Editing a nanobody against a Vibrio helicase

The target was a superfamily II DNA and RNA helicase from Vibrio, possibly a single domain of it.

Target sequence: MHFQNLNNSNTLSLTPSAYQPCNLERLAKASSARKWILFTAQTHLPELKDLQTYSVDCEKIIQLKPSNKSNEMEVVIKAITSGNASAVVASGNIDAVAQKQLQQLGKDHDCDVFFSTSNTQYLH

Starting nanobody, numbered sequentially along the chain: EVQLVESGGGLVQAGGSLGLSCSASGLDFSKNAMGWYRQAPGKQREFVARIKFGGETTYADTVKGRFTISRDNAKNTVYLQMNSLKPEDTAVYYCSSEDFLGDVYWGQGTLVTVSS

Modelled complex:
């Protein structure tokens, strides 16, 4: 079901999913570990049908609440270094140099790092 | 407000047993790793035991086989069963909670004294 065409849609009716199949496959792999998949407050969760199609274990997904103490980059660093996450999904508002540094930090901590809204032209 | 409240400390003779508990509030208990640390006078706080989401446990070498950590998510409580106690187990025991962002919260501690 296309959320832009639902009775309660408030966005562009034909906007494609923000998550490409390759990213959903990576999330599915991450969800098989005994660790969390953490989405920052600034991100949107994938549609349920996409999670089901790619067999992402939805019970592993936590969307973080907004933080009064920490900006998004600080939250991502905490999530990566905690050892509690197999994947972290953050917004594309983090600049490209920082994104690469965070992805390298993720590799160092066996944590896959994604930037789901880094291309606003793709989403709207 | 996160609160961790330990109970069950006291005086026990060597070779004896003692059970500690820690009640947690103000946190998402079932998603946190829970643990116990201890600190003897004049020494650094040391790791004792941890229990992760899903029940995986880890112990310090000095307590393996004698201590057992467990949790009851319905009661927001973590336990430490201490058997075969030795005088070197004398310390203030602290409950800890680590959330999924790695932030650590501490209880006030409960004193365990093991006499000869």
């Amino acid at each position: 079901m296309h959320f832009q065409n639902l009775n309660n849609s408030n966005t562009l009716s034909l906007t494609p999913s923000a998550y490409q199949p390759c990213n959903l496959e990576r999330l599915a792999k991450a969800s098989s570990a005994r660790k969390w998949i953490l989405f920052t407050a600034q991100t949107h969760l994938p549609e349920l049908k996409d999670l089901q199609t790619y067999s992402v274990d939805c019970e592993k997904i936590i969307q973080l609440k907004p933080s009064n103490k920490s900006n998004e980059m600080e939250v991502v660093i905490k999530a990566i270094t905690s050892g509690n996450a197999s994947a972290v999904v953050a917004s594309g508002n983090i600049d490209a140099v920082a994104q690469k540094q965070l992805q390298q930090l993720g590799k160092d901590h066996d944590c896959d790092v994604f930037f789901s809204t880094s291309n606003t032209q793709y989403l709207h | 407000e996160v609160q961790l409240v330990e109970s069950g400390g006291g005086l026990v003779q060597a070779g004896g047993s003692l059970g500690l508990s820690c009640s947690a509030s103000g946190l998402d208990f079932s998603k946190n790793a829970m643990g116990w640390y201890r600190q003897a006078p004049g020494k650094q706080r040391e790791f004792v035991a941890r229990i992760k989401f899903g029940g995986e446990t880890t112990y310090a070498d000095t307590v393996k086989g004698r201590f057992t950590i467990s949790r009851d998510n319905a009661k927001n409580t973590v336990y430490l069963q201490m058997n075969s106690l030795k005088p070197e187990d004398t310390a203030v025991y602290y409950c800890s909670s680590e959330d999924f962002l790695g932030d650590v919260y501490w209880g006030q501690g409960t004193l365990v004294t093991v006499s000869s």

All structures and effects on binding described here came from computational prediction, not from experiment.

Relative to the starting design, the CDR3 mutant F100->S/L101->M/D103->L seemed to disfavor the predicted complex. Binder F100 had packed against target I62 and L64, with a backbone hydrogen bond to S82. Binder L101 had touched target L64 and A79, and binder D103 had formed a salt bridge with target K78. The mutant could not be placed reliably, and the loss of an aromatic ring could not be separated from the loss of a charge pair.

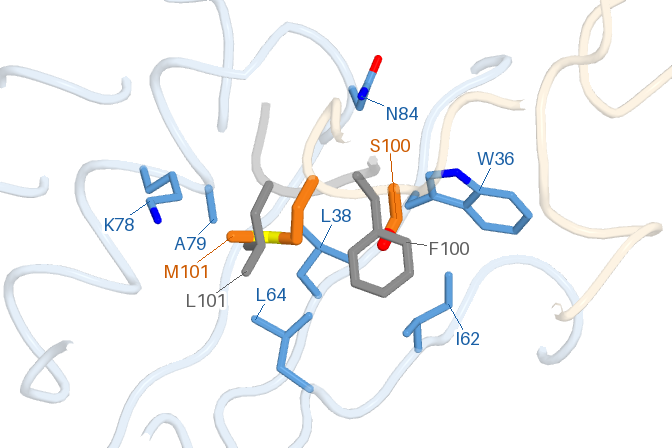
F100->S and L101->M near target I62, L64 and A79, with old side chains gray, new ones orange and target residues blue. Dashes in these pictures mark polar contacts in a single prediction; the discussion ignores those that don't recur across predictions.

The modelled interface of E98->F/L101->S was likely worse than that of the starting design. Binder E98, in CDR3, had only grazed target S82 and N84, whereas L101 had supplied nonpolar contact with L64 and A79. No dependable pose emerged. Serine may have been too small and polar for that surface, although the new phenylalanine could also have interfered.

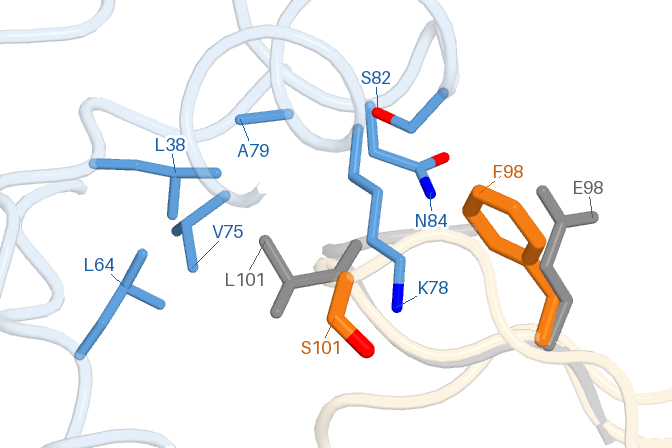
E98->F and L101->S, overlaid on the earlier pose, near target L64, A79, S82 and N84.

K31->M/F100->T in the binder was predicted to weaken binding. Binder K31, in CDR1, had lain against target W36 and I62, and F100 had also touched I62. Both edits thus changed the covering of one hydrophobic patch, and the mutant's position became uncertain.

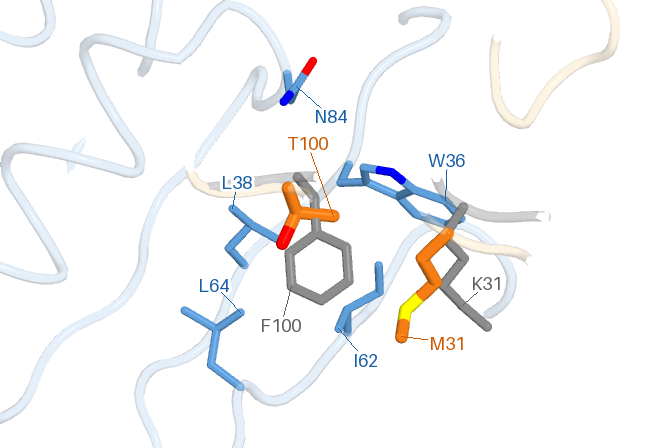
K31->M and F100->T near target W36, I62 and L64.

Compared with the starting design, E98->R/F100->G appeared to disfavor the modelled complex, leaving no credible pose. One edit reversed a binder charge beside target S82 and N84, while the other removed the ring that had covered I62 and L64. Glycine also makes loops more flexible, which may have added to the cost.

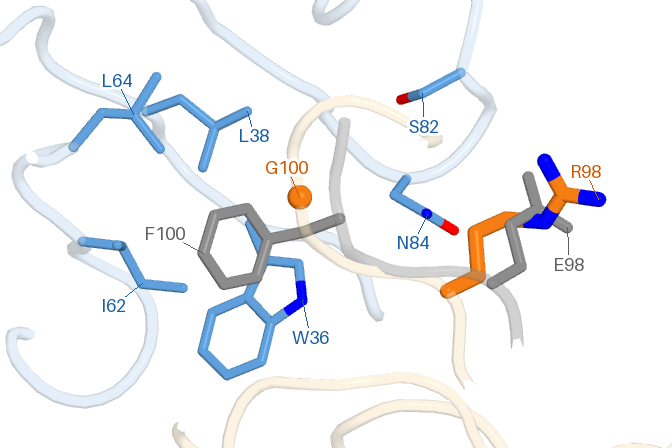
E98->R and F100->G near target I62, L64, S82 and N84.

For G54->D/D99->L/L101->Y, the predicted interface was likely poorer than the starting one. Binder G54, in CDR2, had made no lasting contact, the backbone of D99 had hydrogen-bonded to target N84, and L101 had rested on L64 and A79. With no settled pose, the loss could not be assigned to any one edit.

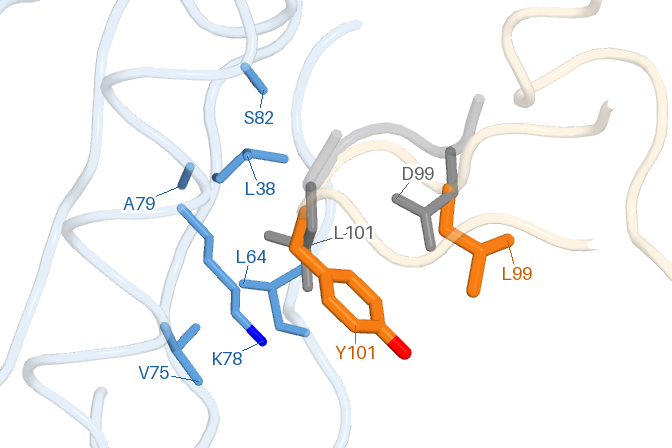
D99->L and L101->Y near target L64, K78, A79 and S82.

F53->L/D99->G was expected to weaken binding as well. Binder F53, in CDR2, had packed on target W36, and leucine offers less flat surface to a tryptophan ring. Glycine could in principle have kept the backbone bond from position 99 to target N84, but may have loosened the loop. The prediction gave no trustworthy placement.

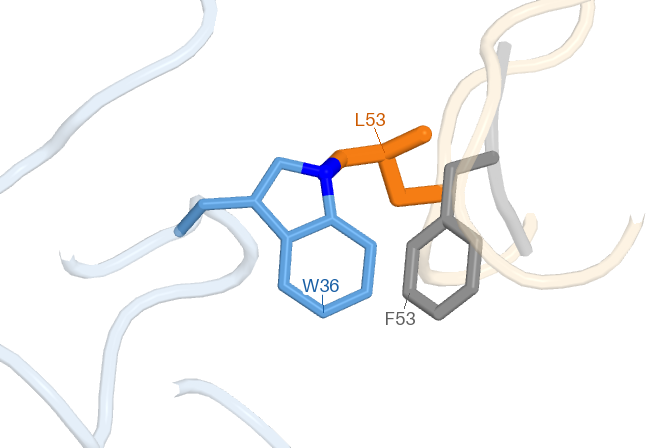
F53->L beside target W36.

Relative to the starting design, K31->Y/F100->P/L101->I seemed to favor the predicted complex strongly. Binder Y31 kept the contacts with target W36 and I62 and added a backbone hydrogen bond to W36. P100 gave up target L64 but packed on W36, L38 and I62, with backbone bonds to S82 and N84. I101 retained target L64 and A79 and also reached K78. Elsewhere, binder F53 gained contact with target R34, and E98 hydrogen-bonded to N84.

Proline is compact, nonpolar and conformationally restricted, so it plausibly held CDR3 in a shape that suited these target strands. The gain belonged to the three edits together, and all were carried forward in the best design so far.

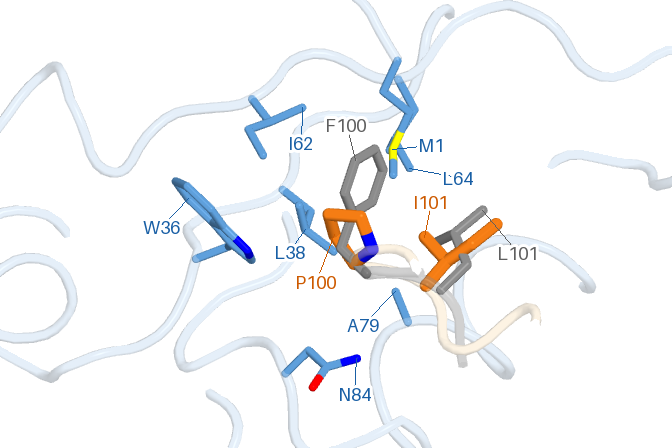
F100->P and L101->I near target W36, L38, I62, L64 and A79.

The modelled interface of D99->F was likely far worse than that of the best design so far, and no reliable pose remained. Binder D99 had bonded to target N84 through its backbone, so that contact alone did not explain the need for aspartate. Since leucine and glycine had also appeared here in poorer mutants, the short, polar side chain may have helped shape the loop.

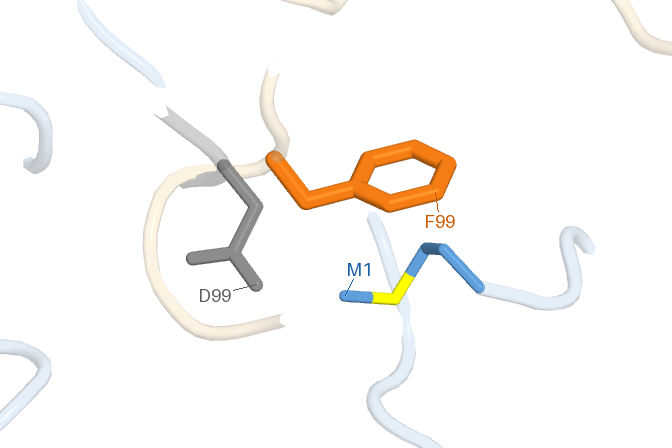
D99->F near target M1.

Y31->L/R50->K in the binder was predicted to strengthen binding. L31 still packed on target W36 and I62, but now also reached F3 and Q4 near the target's N terminus. In CDR2, R50 had just brushed target N84, and K50 made no consistent contact. Binder F53 gained target K60, and E56 formed a salt bridge with R34, while P100 lost L38 and its backbone bonds to S82 and N84. The new contacts apparently outweighed those lost, though neither edit was tested alone. This mutant became the best design so far.

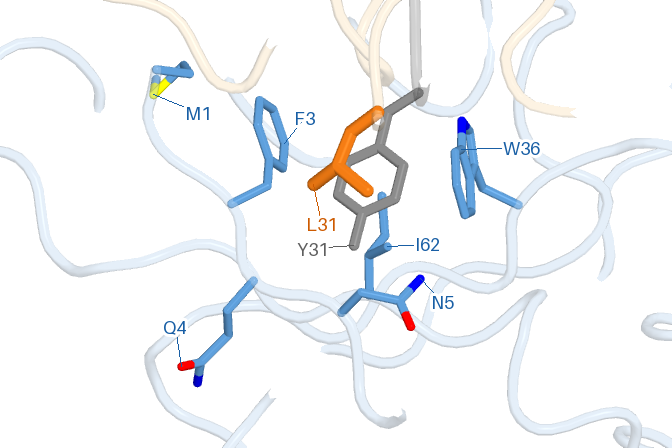
Y31->L near target F3, Q4, W36 and I62.

Against the best design so far, P100->Y seemed to disfavor the computed complex heavily. Binder P100 had nestled against target F3, W36 and I62, whereas the tyrosine mutant found no convincing position. A large ring may have crowded this site, and the edit also removed proline's restraint on the backbone.

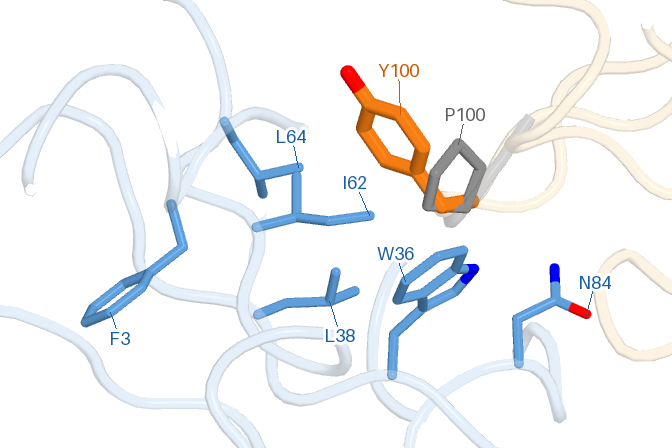
P100->Y near target F3, W36 and I62.

The predicted interface of G54->L was likely better than that of the best design so far. Binder G54 had offered no side chain, whereas L54 packed against R34 in a target loop. Arginine has a nonpolar stretch below its charged tip, so leucine could plausibly bury surface there while leaving the tip free for binder E56. This single edit was carried forward.

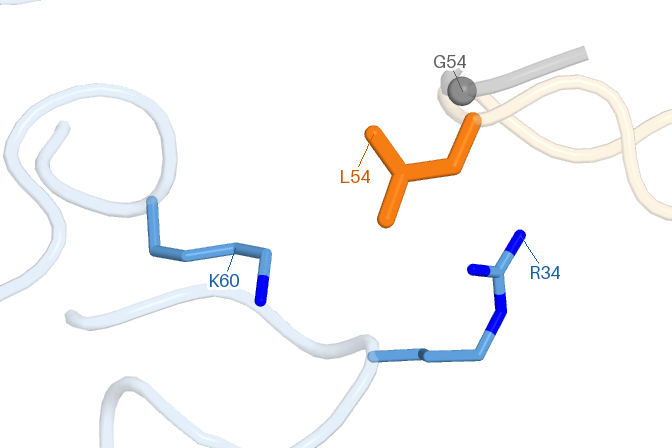
G54->L near target R34 and K60.

D28->A/F53->W/L54->E was expected to weaken binding greatly. Binder D28, in CDR1, had hydrogen-bonded to the backbone of target F3, a bond that alanine could not supply. F53 had touched target R34, K35, W36 and K60, but W53 kept only the latter two. Binder L31 lost F3 and a backbone bond it had been making to W36. E54 added a salt bridge to target R34, P100 regained its bond to N84, and I101 touched L64 again, yet these gains evidently did not compensate. An attractive charge pair did not guarantee a better overall interface.

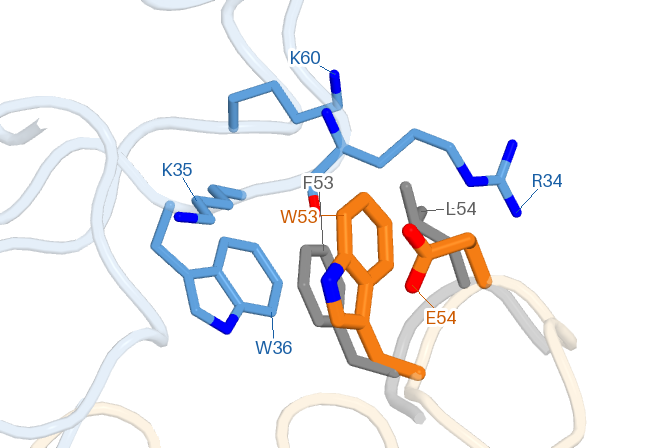
F53->W and L54->E near target R34, K35, W36 and K60.

Relative to the best design so far, P100->L appeared to disfavor the modelled complex strongly. Binder L100 packed on target W36, L38 and I62 and made backbone bonds to S82 and N84, while I101 gained L64. However, the pose shifted. Binder positions 28, 31 and 100 all lost target F3, and L31 lost its bond to W36. Hydrophobicity at position 100 was therefore not enough, and proline probably helped keep both loops aligned with F3.

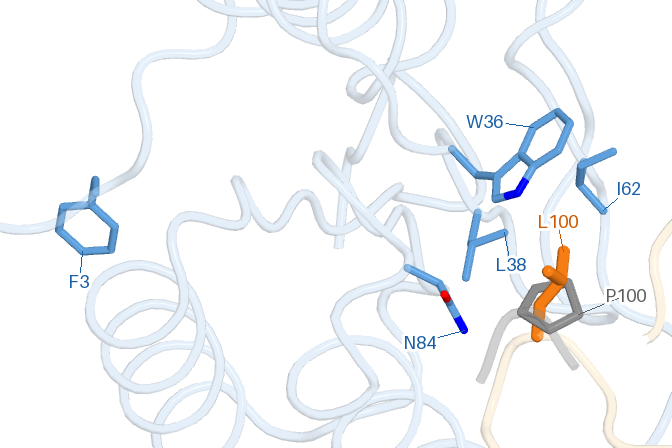
P100->L near target F3, W36, L38, I62 and N84.

For G102->H, the computed interface was likely much poorer than that of the best design so far. Binder G102, in CDR3, had only skimmed target S82 and N84, yet its replacement left the placement unresolved. There may have been no room for a side chain, or the loop may have needed backbone angles that glycine adopts most easily.

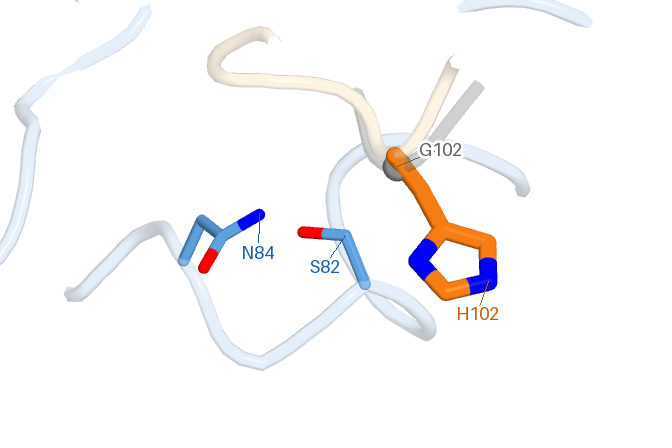
G102->H near target S82 and N84.

L31->F/L54->W in the binder was predicted to leave binding about as it was. F31 kept target F3, W36 and I62 and added Q4 and N5, but lacked the backbone bond to W36. W54 spread across target R34, K35, W36 and K60 and made a backbone bond to R34, while binder F53 lost R34. The larger rings seemed to trade some contacts for others, and the leucines were retained.

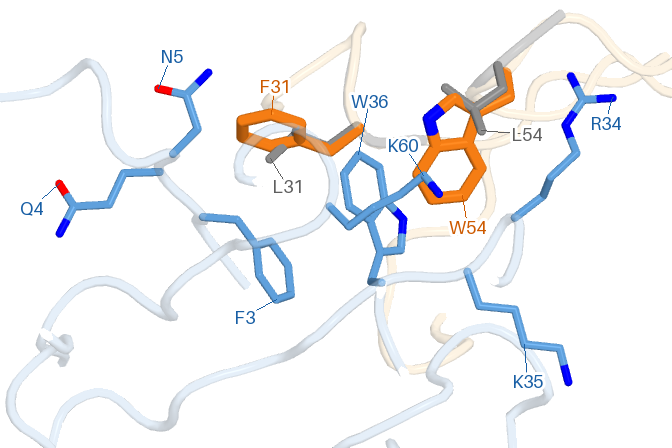
L31->F and L54->W near target F3, Q4, N5, R34, K35, W36 and K60.

Compared with the best design so far, P100->F seemed to disfavor the predicted complex sharply. The packing of binder P100 on target F3, W36 and I62 gave way to an uncertain pose. Phenylalanine had been accommodated in the starting design, but among the altered neighbors it fared like tyrosine, again suggesting a need for proline's compact, rigid shape.

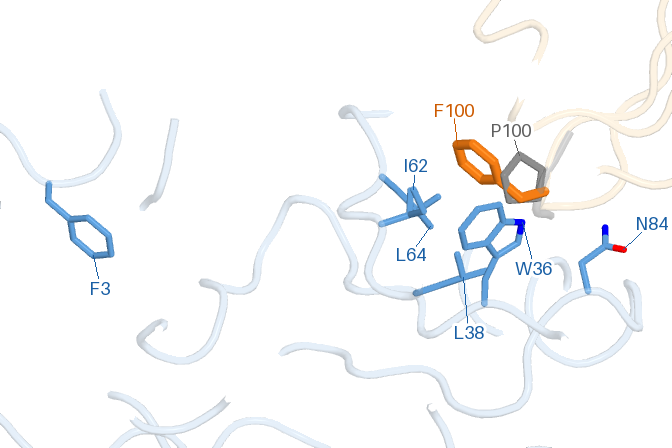
P100->F near target F3, W36 and I62.

The modelled interface of F53->I/D99->F/G102->R was likely far worse than that of the best design so far, with no dependable pose. The edits removed the binder ring that lay on target R34, K35, W36 and K60, replaced the aspartate beside F3 and N84, and put a long side chain near S82. D99->F had been damaging alone, so this result said little about F53->I.

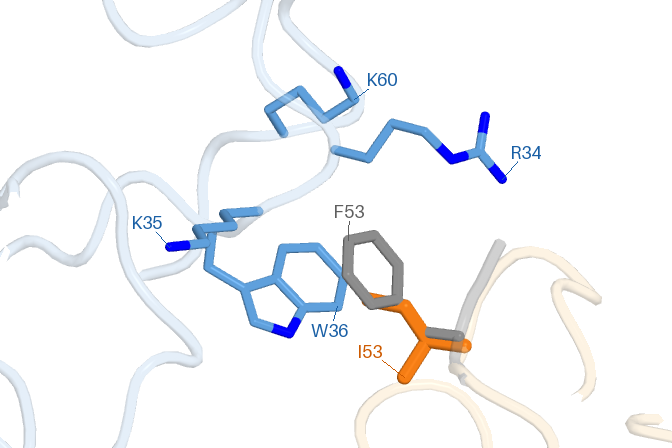
F53->I, overlaid on the earlier pose, near target R34, K35, W36 and K60.

The best design overall carried K31->L/R50->K/G54->L/F100->P/L101->I. It was predicted to bind far better than the starting design, with a confidently modelled interface.

Final sequence: EVQLVESGGGLVQAGGSLGLSCSASGLDFSLNAMGWYRQAPGKQREFVAKIKFLGETTYADTVKGRFTISRDNAKNTVYLQMNSLKPEDTAVYYCSSEDPIGDVYWGQGTLVTVSS

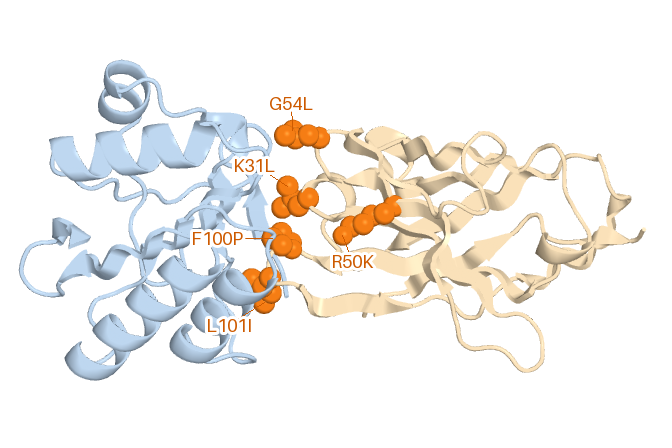
The whole final complex, with the target pale blue, the binder pale orange and side chains that differ from the start as orange spheres.

The predictions favored a binder that covered target F3, W36 and I62 with proline at position 100 and a hydrophobic residue such as leucine at 31. Beside these, binder I101 packed on target M1, F3, K78 and A79, while F53 and a nonpolar side chain at 54 covered the region around R34. Acidic binder residues supplied the polar contacts: D28 to the backbone of target F3, E56 to R34, E98 to N84, D103 to K78, and D99 through its own backbone to N84. The clearest things to avoid were leucine or an aromatic ring in place of P100, phenylalanine at 99, and a bulky side chain in place of G102. Larger rings at 31 and 54 were tolerated together but brought no predicted gain, and both mutants that kept a pose while losing contacts with target F3 were predicted to bind far more weakly.